Interviewer: The binder covers a largely hydrophobic stretch of strands, loops and helix on a Maf family protein from Eubacteriales.

The target sequence is MARHQQPGTIVIGADTVVAAEGRILGKPGSHQEAYEMIESFQGKTHQVFTGVTLIYCGKNGTKVRSFAERTDVHVYPMTPEEIRLYAEDEEPMDKAGAYGIQGRFAAFIKGIDGDYSNVVGLPVGRVYQELKQICEQEEKA

The 67-residue starting minibinder is EMKIKLYGNAAVTYMEDGIVTIYWRDDYYSDDEYTTFDVLEADMKTGKLRMSSVRVPNENVEEVESL

Backbone model:
């Protein structure tokens, strides 16, 4: 797809994973699995990684930038009841790691080290910085 | 009518006259009928930024498996 873009076009692909206790956590397949995922990282720190590929199709040729952005997420201890009530809702079911930082799970987030937008699904700060570099290089060429 | 190609979490970036428009999926505000995208418009010449969101009917979103 990117190889058919007009000059001056940028294609961005991004995929986010949650890593907890040495495991990659995808979307839960059931409410029970959502419970188990949250139980595994409650009261602990886990990592969110987003792999990003930027493809710039410019008048001076095609440039590709790839990177992975890491954000550490610190979660308050949660009681079994708190975990169950959250996991039985619909909010966790379409999200890696069985939670969304934008919703009700915010009550359990102690803090983060890194880009909040990375946890949402696109590290837009890093993306913008890479775009600035690409545009500067395009001007010098 | 707006149509978007989605590569994982992010969509095709549209550049016109030095303005880059970045779309990425906002799962929290999406549902069975619409996908909501957060949108950053960046004027790469001036540094002016604008943030917004759009709702696109799911039939107009093409999910591409990988880049």
């Amino acid at each position: 797809m990117a190889r058919h873009q007009q000059p001056g076009t940028i294609v961005i692909g991004a995929d986010t994973v949650v890593a907890a206790e040495g495991r990659i956590l995808g979307k839960p397949g059931s409410h029970q699995e959502a419970y188990e995922m949250i139980e595994s990282f409650q009261g602990k720190t886990h990592q969110v990684f987003t792999g990003v590929t930027l493809i710039y199709c410019g008048k001076n040729g095609t440039k590709v930038r790839s990177f992975a952005e890491r954000t550490d997420v610190h979660v308050y201890p949660m009681t079994p009841e708190e975990i169950r009530l959250y996991a039985e809702d619909e909010e966790p079911m379409d999200k890696a790691g069985a939670y969304g930082i934008q919703g009700r799970f915010a009550a359990f987030i102690k803090g983060i080290d890194g880009d909040y937008s990375n946890v949402v699904g696109l590290p837009v700060g890093r993306v913008y910085q890479e775009l600035k570099q690409i545009c500067e290089q395009e001007e010098k060429a | 009518e707006m149509k978007i190609k989605l590569y994982g979490n992010a969509a095709v970036t549209y550049m016109e006259d030095g303005i880059v428009t970045i779309y990425w999926r906002d799962d929290y505000y999406s549902d069975d009928e619409y996908t909501t995208f957060d949108v950053l418009e960046a004027d790469m010449k001036t540094g002016k930024l604008r943030m917004s969101s759009v709702r696109v009917p799911n039939e107009n979103v093409e999910e591409v498996e990988s880049l």

How do they meet?

Designer: The binder makes backbone hydrogen bonds to target I10 and A14, and rests side chains against the helix bearing V124 and Y128. Every structure and binding verdict here is computed, with no experiment behind it. Each mutant is compared with the parent, the best design so far.

Interviewer: Take binder G8->N. This loop glycine grazes target A14 and D15.

Designer: The mutant is predicted to bind worse. Asparagine makes the same faint contacts, so the loop may simply favor glycine's flexibility.

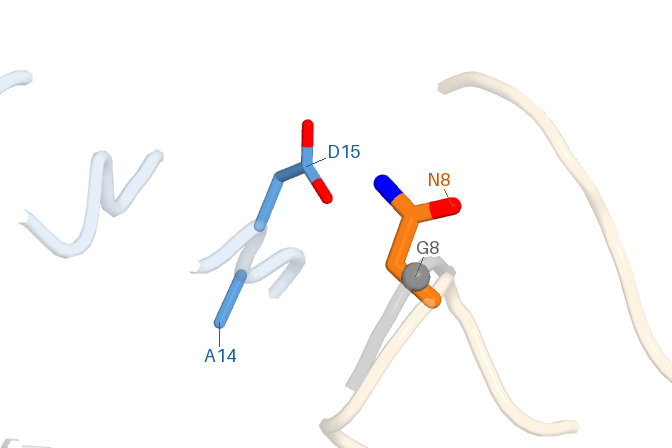
G8->N beside target A14 and D15, with the old side chain gray, the new orange and target residues blue. Dashes in these pictures mark polar contacts in a single prediction; a bond that most other predictions lack is treated as absent in the text.

Interviewer: What about N9->H? This loop asparagine lies against target A14 and G121, and hydrogen-bonds to T16 and both their backbones.

Designer: That is expected to reduce affinity sharply. Histidine keeps those bonds and adds contacts, although binder M44 loses target L131. The contacts hardly explain so large a drop.

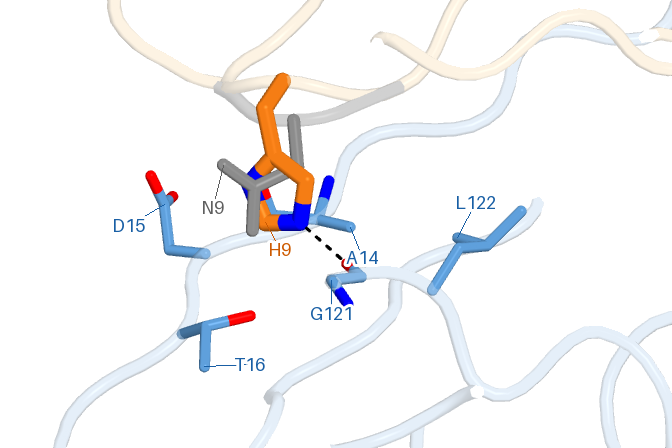
N9->H among target A14, D15, T16, G121 and L122.

Interviewer: And M15->S, where a strand methionine leans on target I10?

Designer: Predicted binding is worse. Serine only brushes target P7, while binder V12 picks up target V11. Losing the hydrophobic cover on I10 probably hurts.

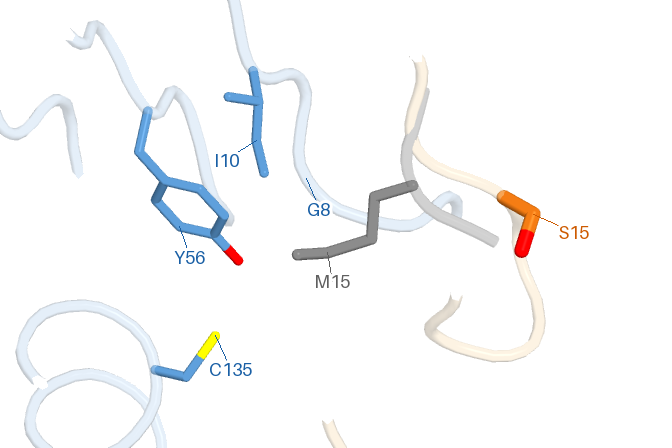
M15->S with target G8, I10, Y56 and C135.

Interviewer: How does A11->Q fare? The strand alanine just reaches target I12.

Designer: It is expected to reduce affinity. Glutamine gains no contact, so its extra length apparently buys nothing.

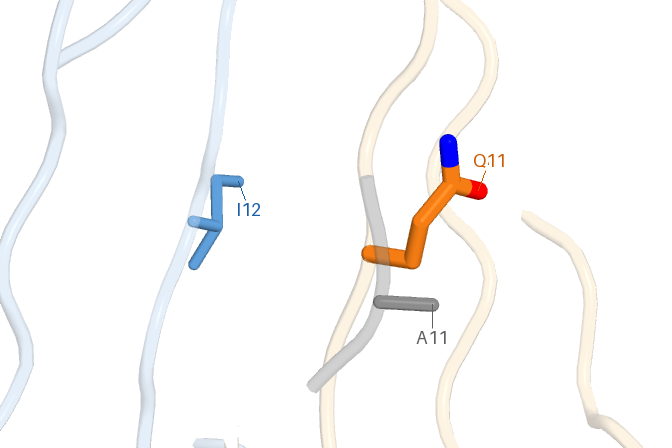
A11->Q near target I12.

Interviewer: What does N9->F do to that asparagine's bonds with target A14, T16 and G121?

Designer: This mutant is predicted to bind worse. Phenylalanine keeps the A14 backbone bond and rests on target V120 and G121, and binder M15 gains a backbone bond to target G8. Neither seems to replace the lost side-chain hydrogen bonds.

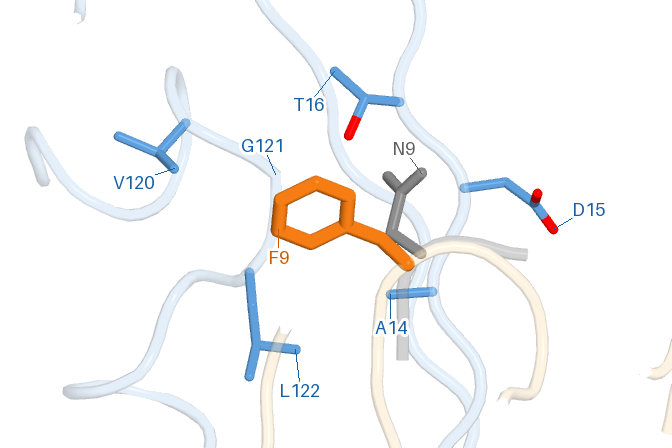
N9->F with target A14, D15, T16, V120, G121 and L122.

Interviewer: Consider W24->I, a strand tryptophan lying across target L122 and V124.

Designer: Expected affinity falls. Isoleucine reaches only L122, suggesting that it takes a broad side chain to cover both.

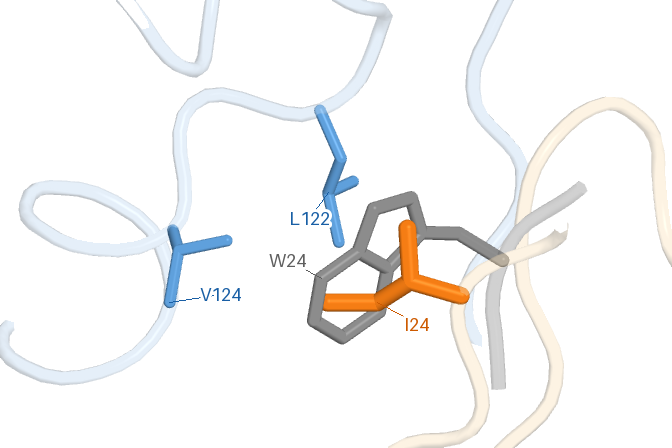
W24->I against target L122 and V124.

Interviewer: And Y29->F, in a loop that skims target Q102?

Designer: Predicted binding is essentially unchanged. Phenylalanine skims Q102 too, so the hydroxyl appears dispensable.

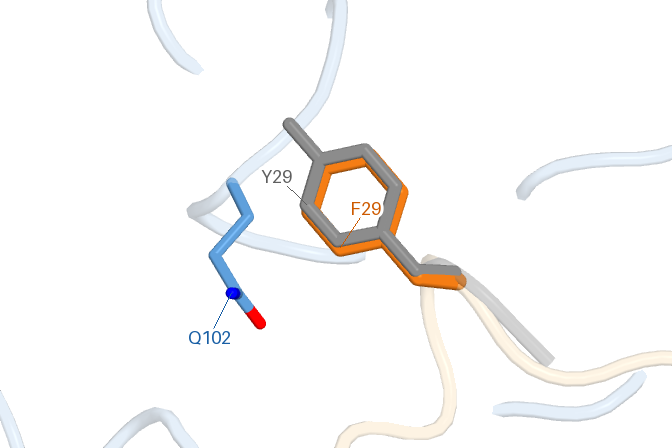
Y29->F near target Q102.

Interviewer: What happens with N9->I, at the asparagine linking target A14, T16 and G121?

Designer: It is predicted to bind far worse. The hydrogen bonds all disappear, leaving faint contact with target A14 and D15. A nonpolar side chain that branches next to the backbone may fit this loop badly.

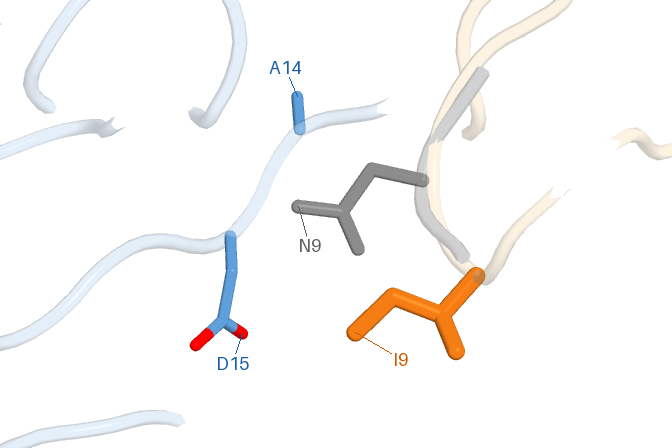
N9->I beside target A14 and D15, with the old binder laid onto the new pose.

Interviewer: And N9->Y, replacing that same hydrogen-bonding amide?

Designer: The swap is expected to reduce affinity. Tyrosine sits on target V120 and G121 without any of those bonds. Asparagine's compact polar shape seems to suit the site, though size alone is no explanation, since the larger aromatics cost less than histidine or isoleucine.

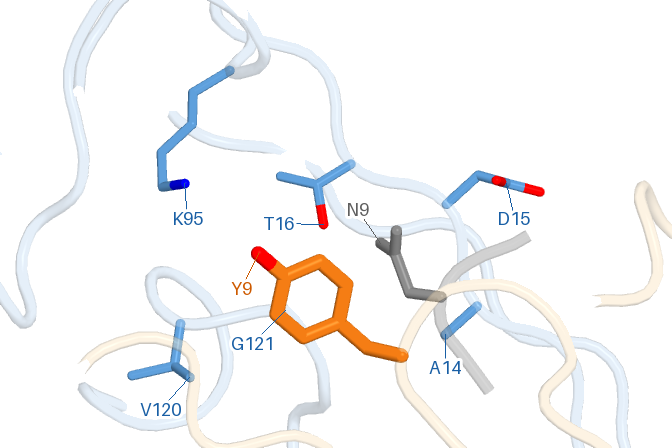
N9->Y with target A14, D15, T16, K95, V120 and G121.

Interviewer: What of A11->L, where alanine has only marginal contact with target I12?

Designer: Binding is predicted to be worse. Leucine, like glutamine, finds nothing more to touch. The position may prefer a small residue, but the contacts don't show why.

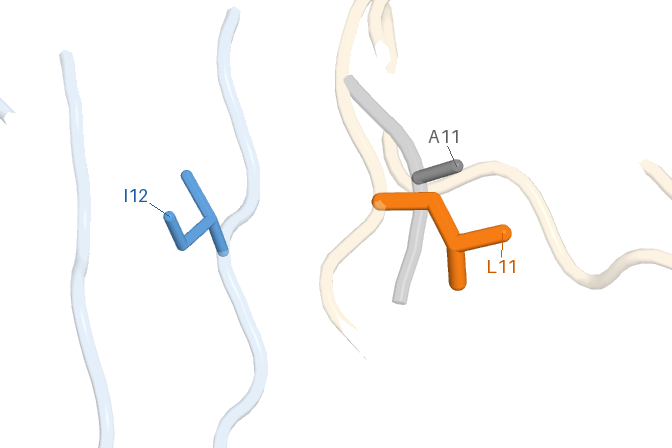
A11->L near target I12.

Interviewer: Take D26->N + D38->H + D43->N. Loop residue D26 hydrogen-bonds to target Q102, while the two strand aspartates have no lasting target contact.

Designer: Together they are expected to enhance affinity, and this mutant becomes the parent. H38 takes over the Q102 bond, N26 only grazes Q102, and N43 stays clear. Binder Y28 gains target K95 and binder V12 gains target V11, though binder D27 now sits near the like-charged target D94. Shedding three negative charges may help on a surface carrying E91 and D94, but no single swap can be credited.

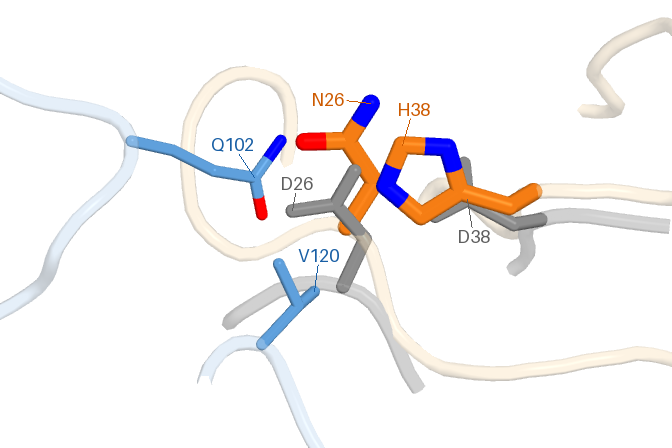
D38->H and D26->N with target Q102 and V120.

Interviewer: How about E16->A + H38->V + L67->A? Loop residue E16 has no steady partner, H38 bonds to target Q102, and the terminal L67 nestles against target V11, G13, T53 and I55.

Designer: The combination is predicted to bind worse. None of the new residues holds a target contact, and binder Y28 loses target E91, though binder I22 gains target I12. Trimming the leucine from its hydrophobic patch is a plausible cause, but it isn't isolated.

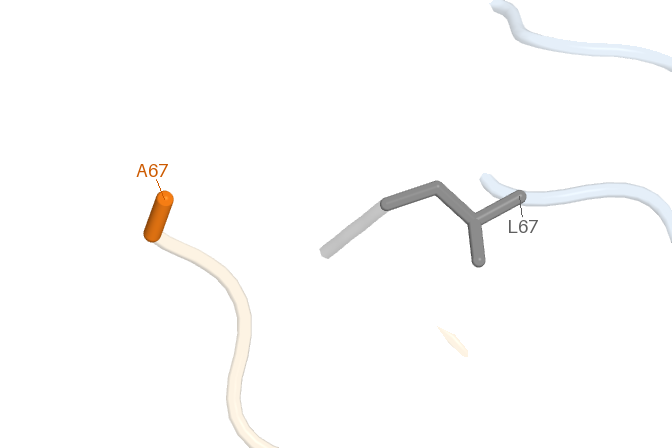
L67->A, with the old binder laid onto the new pose and no target residue close enough to draw.

Interviewer: And E33->D, at a loop position with no regular target contact?

Designer: Expected affinity stays about level. Aspartate keeps the charge and likewise stays off the interface.

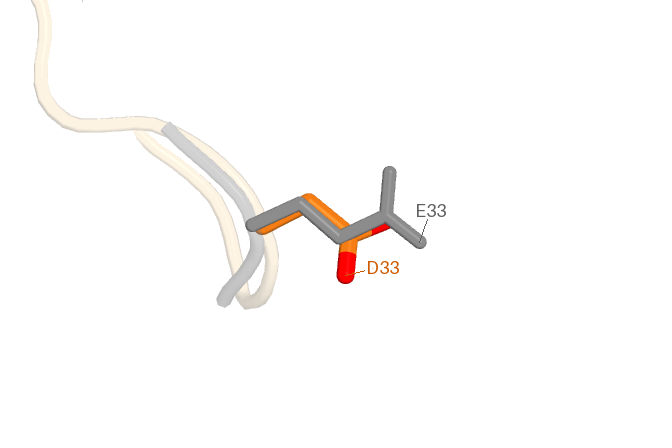
E33->D, with no target residue close enough to draw.

Interviewer: Consider M44->E + G47->F + L67->T. Loop residue M44 lies against target Y128, L131, K132 and C135, strand residue G47 brushes Y128, and L67 covers target V11, G13, T53 and I55.

Designer: The mutant is predicted to bind far worse, and its placement is too uncertain to read contacts from. Putting charge on a mostly nonpolar helix face, adding bulk beside Y128 and making the terminus polar could each contribute.

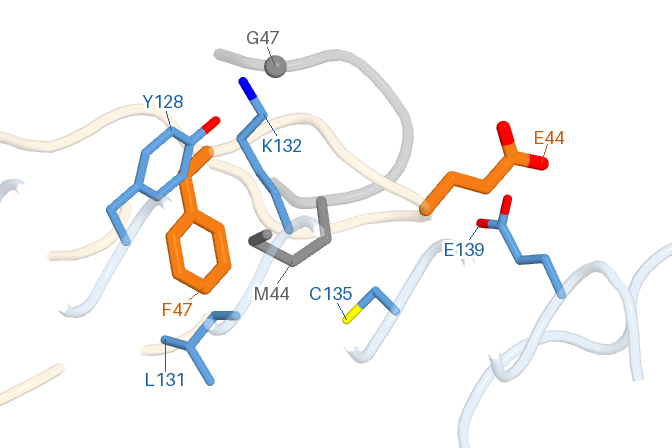
M44->E and G47->F laid onto the parent's pose, with target Y128, L131, K132, C135 and E139.

Interviewer: What about Y14->N + E16->T + H38->M? Strand residue Y14 rests on target I10, E16 has no steady partner, and H38 bonds to target Q102.

Designer: It is predicted to bind about as well, so the parent stays. N14 only skims target G8, T9 and I10, and the other two have no stable contact. Binder M15 gains target I10 and C135, and binder I22 gains I12, while binder A10 loses L122 and binder Y28 loses a bond to G100. The D27 approach to target D94 also goes. Gains and losses may cancel, and the H38 bond appears not to be essential.

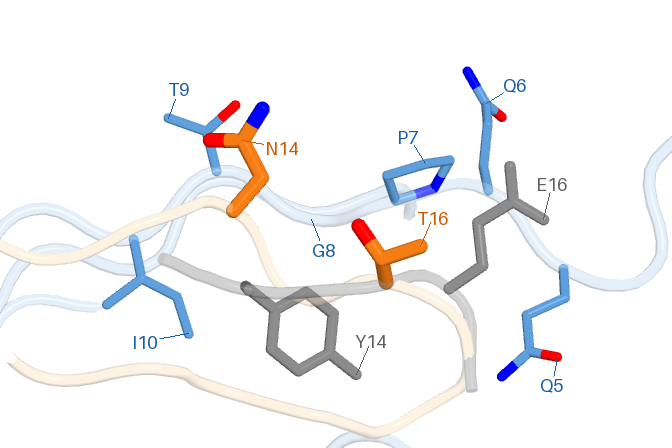
Y14->N and E16->T beside target Q5, Q6, P7, G8, T9 and I10.

Interviewer: And V12->A, a strand valine touching target I10, V11 and I12?

Designer: This swap is expected to enhance affinity, and it is kept. Alanine touches only I12, which binder I22 now reaches as well. The smaller side chain may let the strands settle together more comfortably.

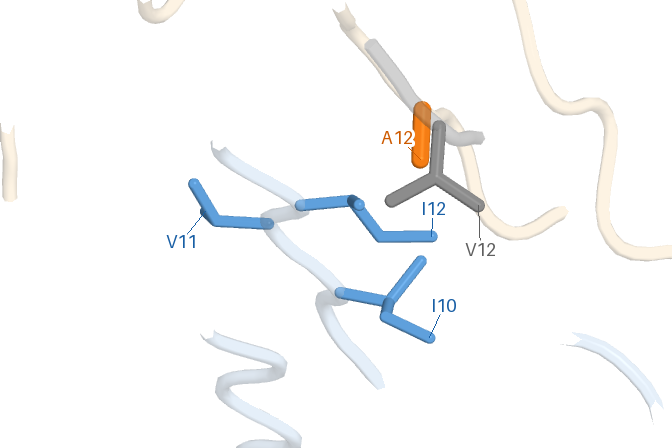
V12->A against target I10, V11 and I12.

Interviewer: Which design is best overall?

Designer: The one carrying V12->A + D26->N + D38->H + D43->N. It has a confidently modelled interface and is predicted to bind far better than the starting design.

Its sequence is EMKIKLYGNAAATYMEDGIVTIYWRNDYYSDDEYTTFHVLEANMKTGKLRMSSVRVPNENVEEVESL

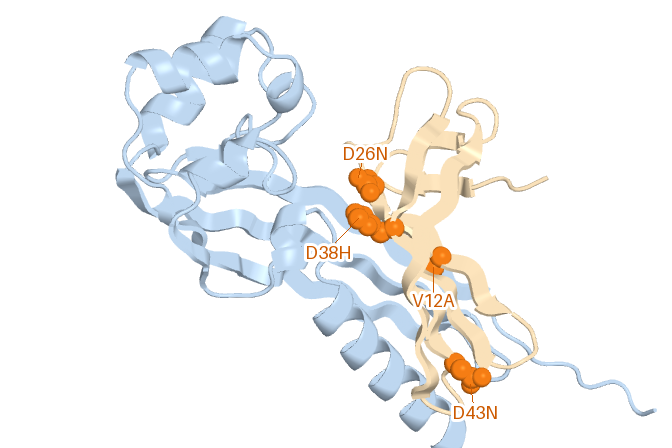
The final complex, with the target pale blue, the binder pale orange and side chains that differ from the start as orange spheres.

Interviewer: So what does this target want from a binder?

Designer: The predictions favor backbone bonds from binder Y7 and N9 to target A14, with asparagine at 9 also bonding to target T16 and G121. They favor glycine at binder position 8, alanine at 11 and 12, methionine over serine at 15, and broad W24 across target L122 and V124.

Hydrophobic side chains carry much of the remaining modelled interface. Binder V20 and I22 cover target I10 and I12, and binder L40, A42, M44 and L49 line the helix around target Y128. Binder L67 meets target V11, T53 and I55. Less negative charge across binder positions 26, 38 and 43 is favored as a group, while 29 and 33 tolerate conservative swaps.

The predictions argue against replacing binder N9, enlarging A11 or shrinking W24. Small or polar replacements for M44 and L67 also look risky, though that evidence comes only from combined swaps.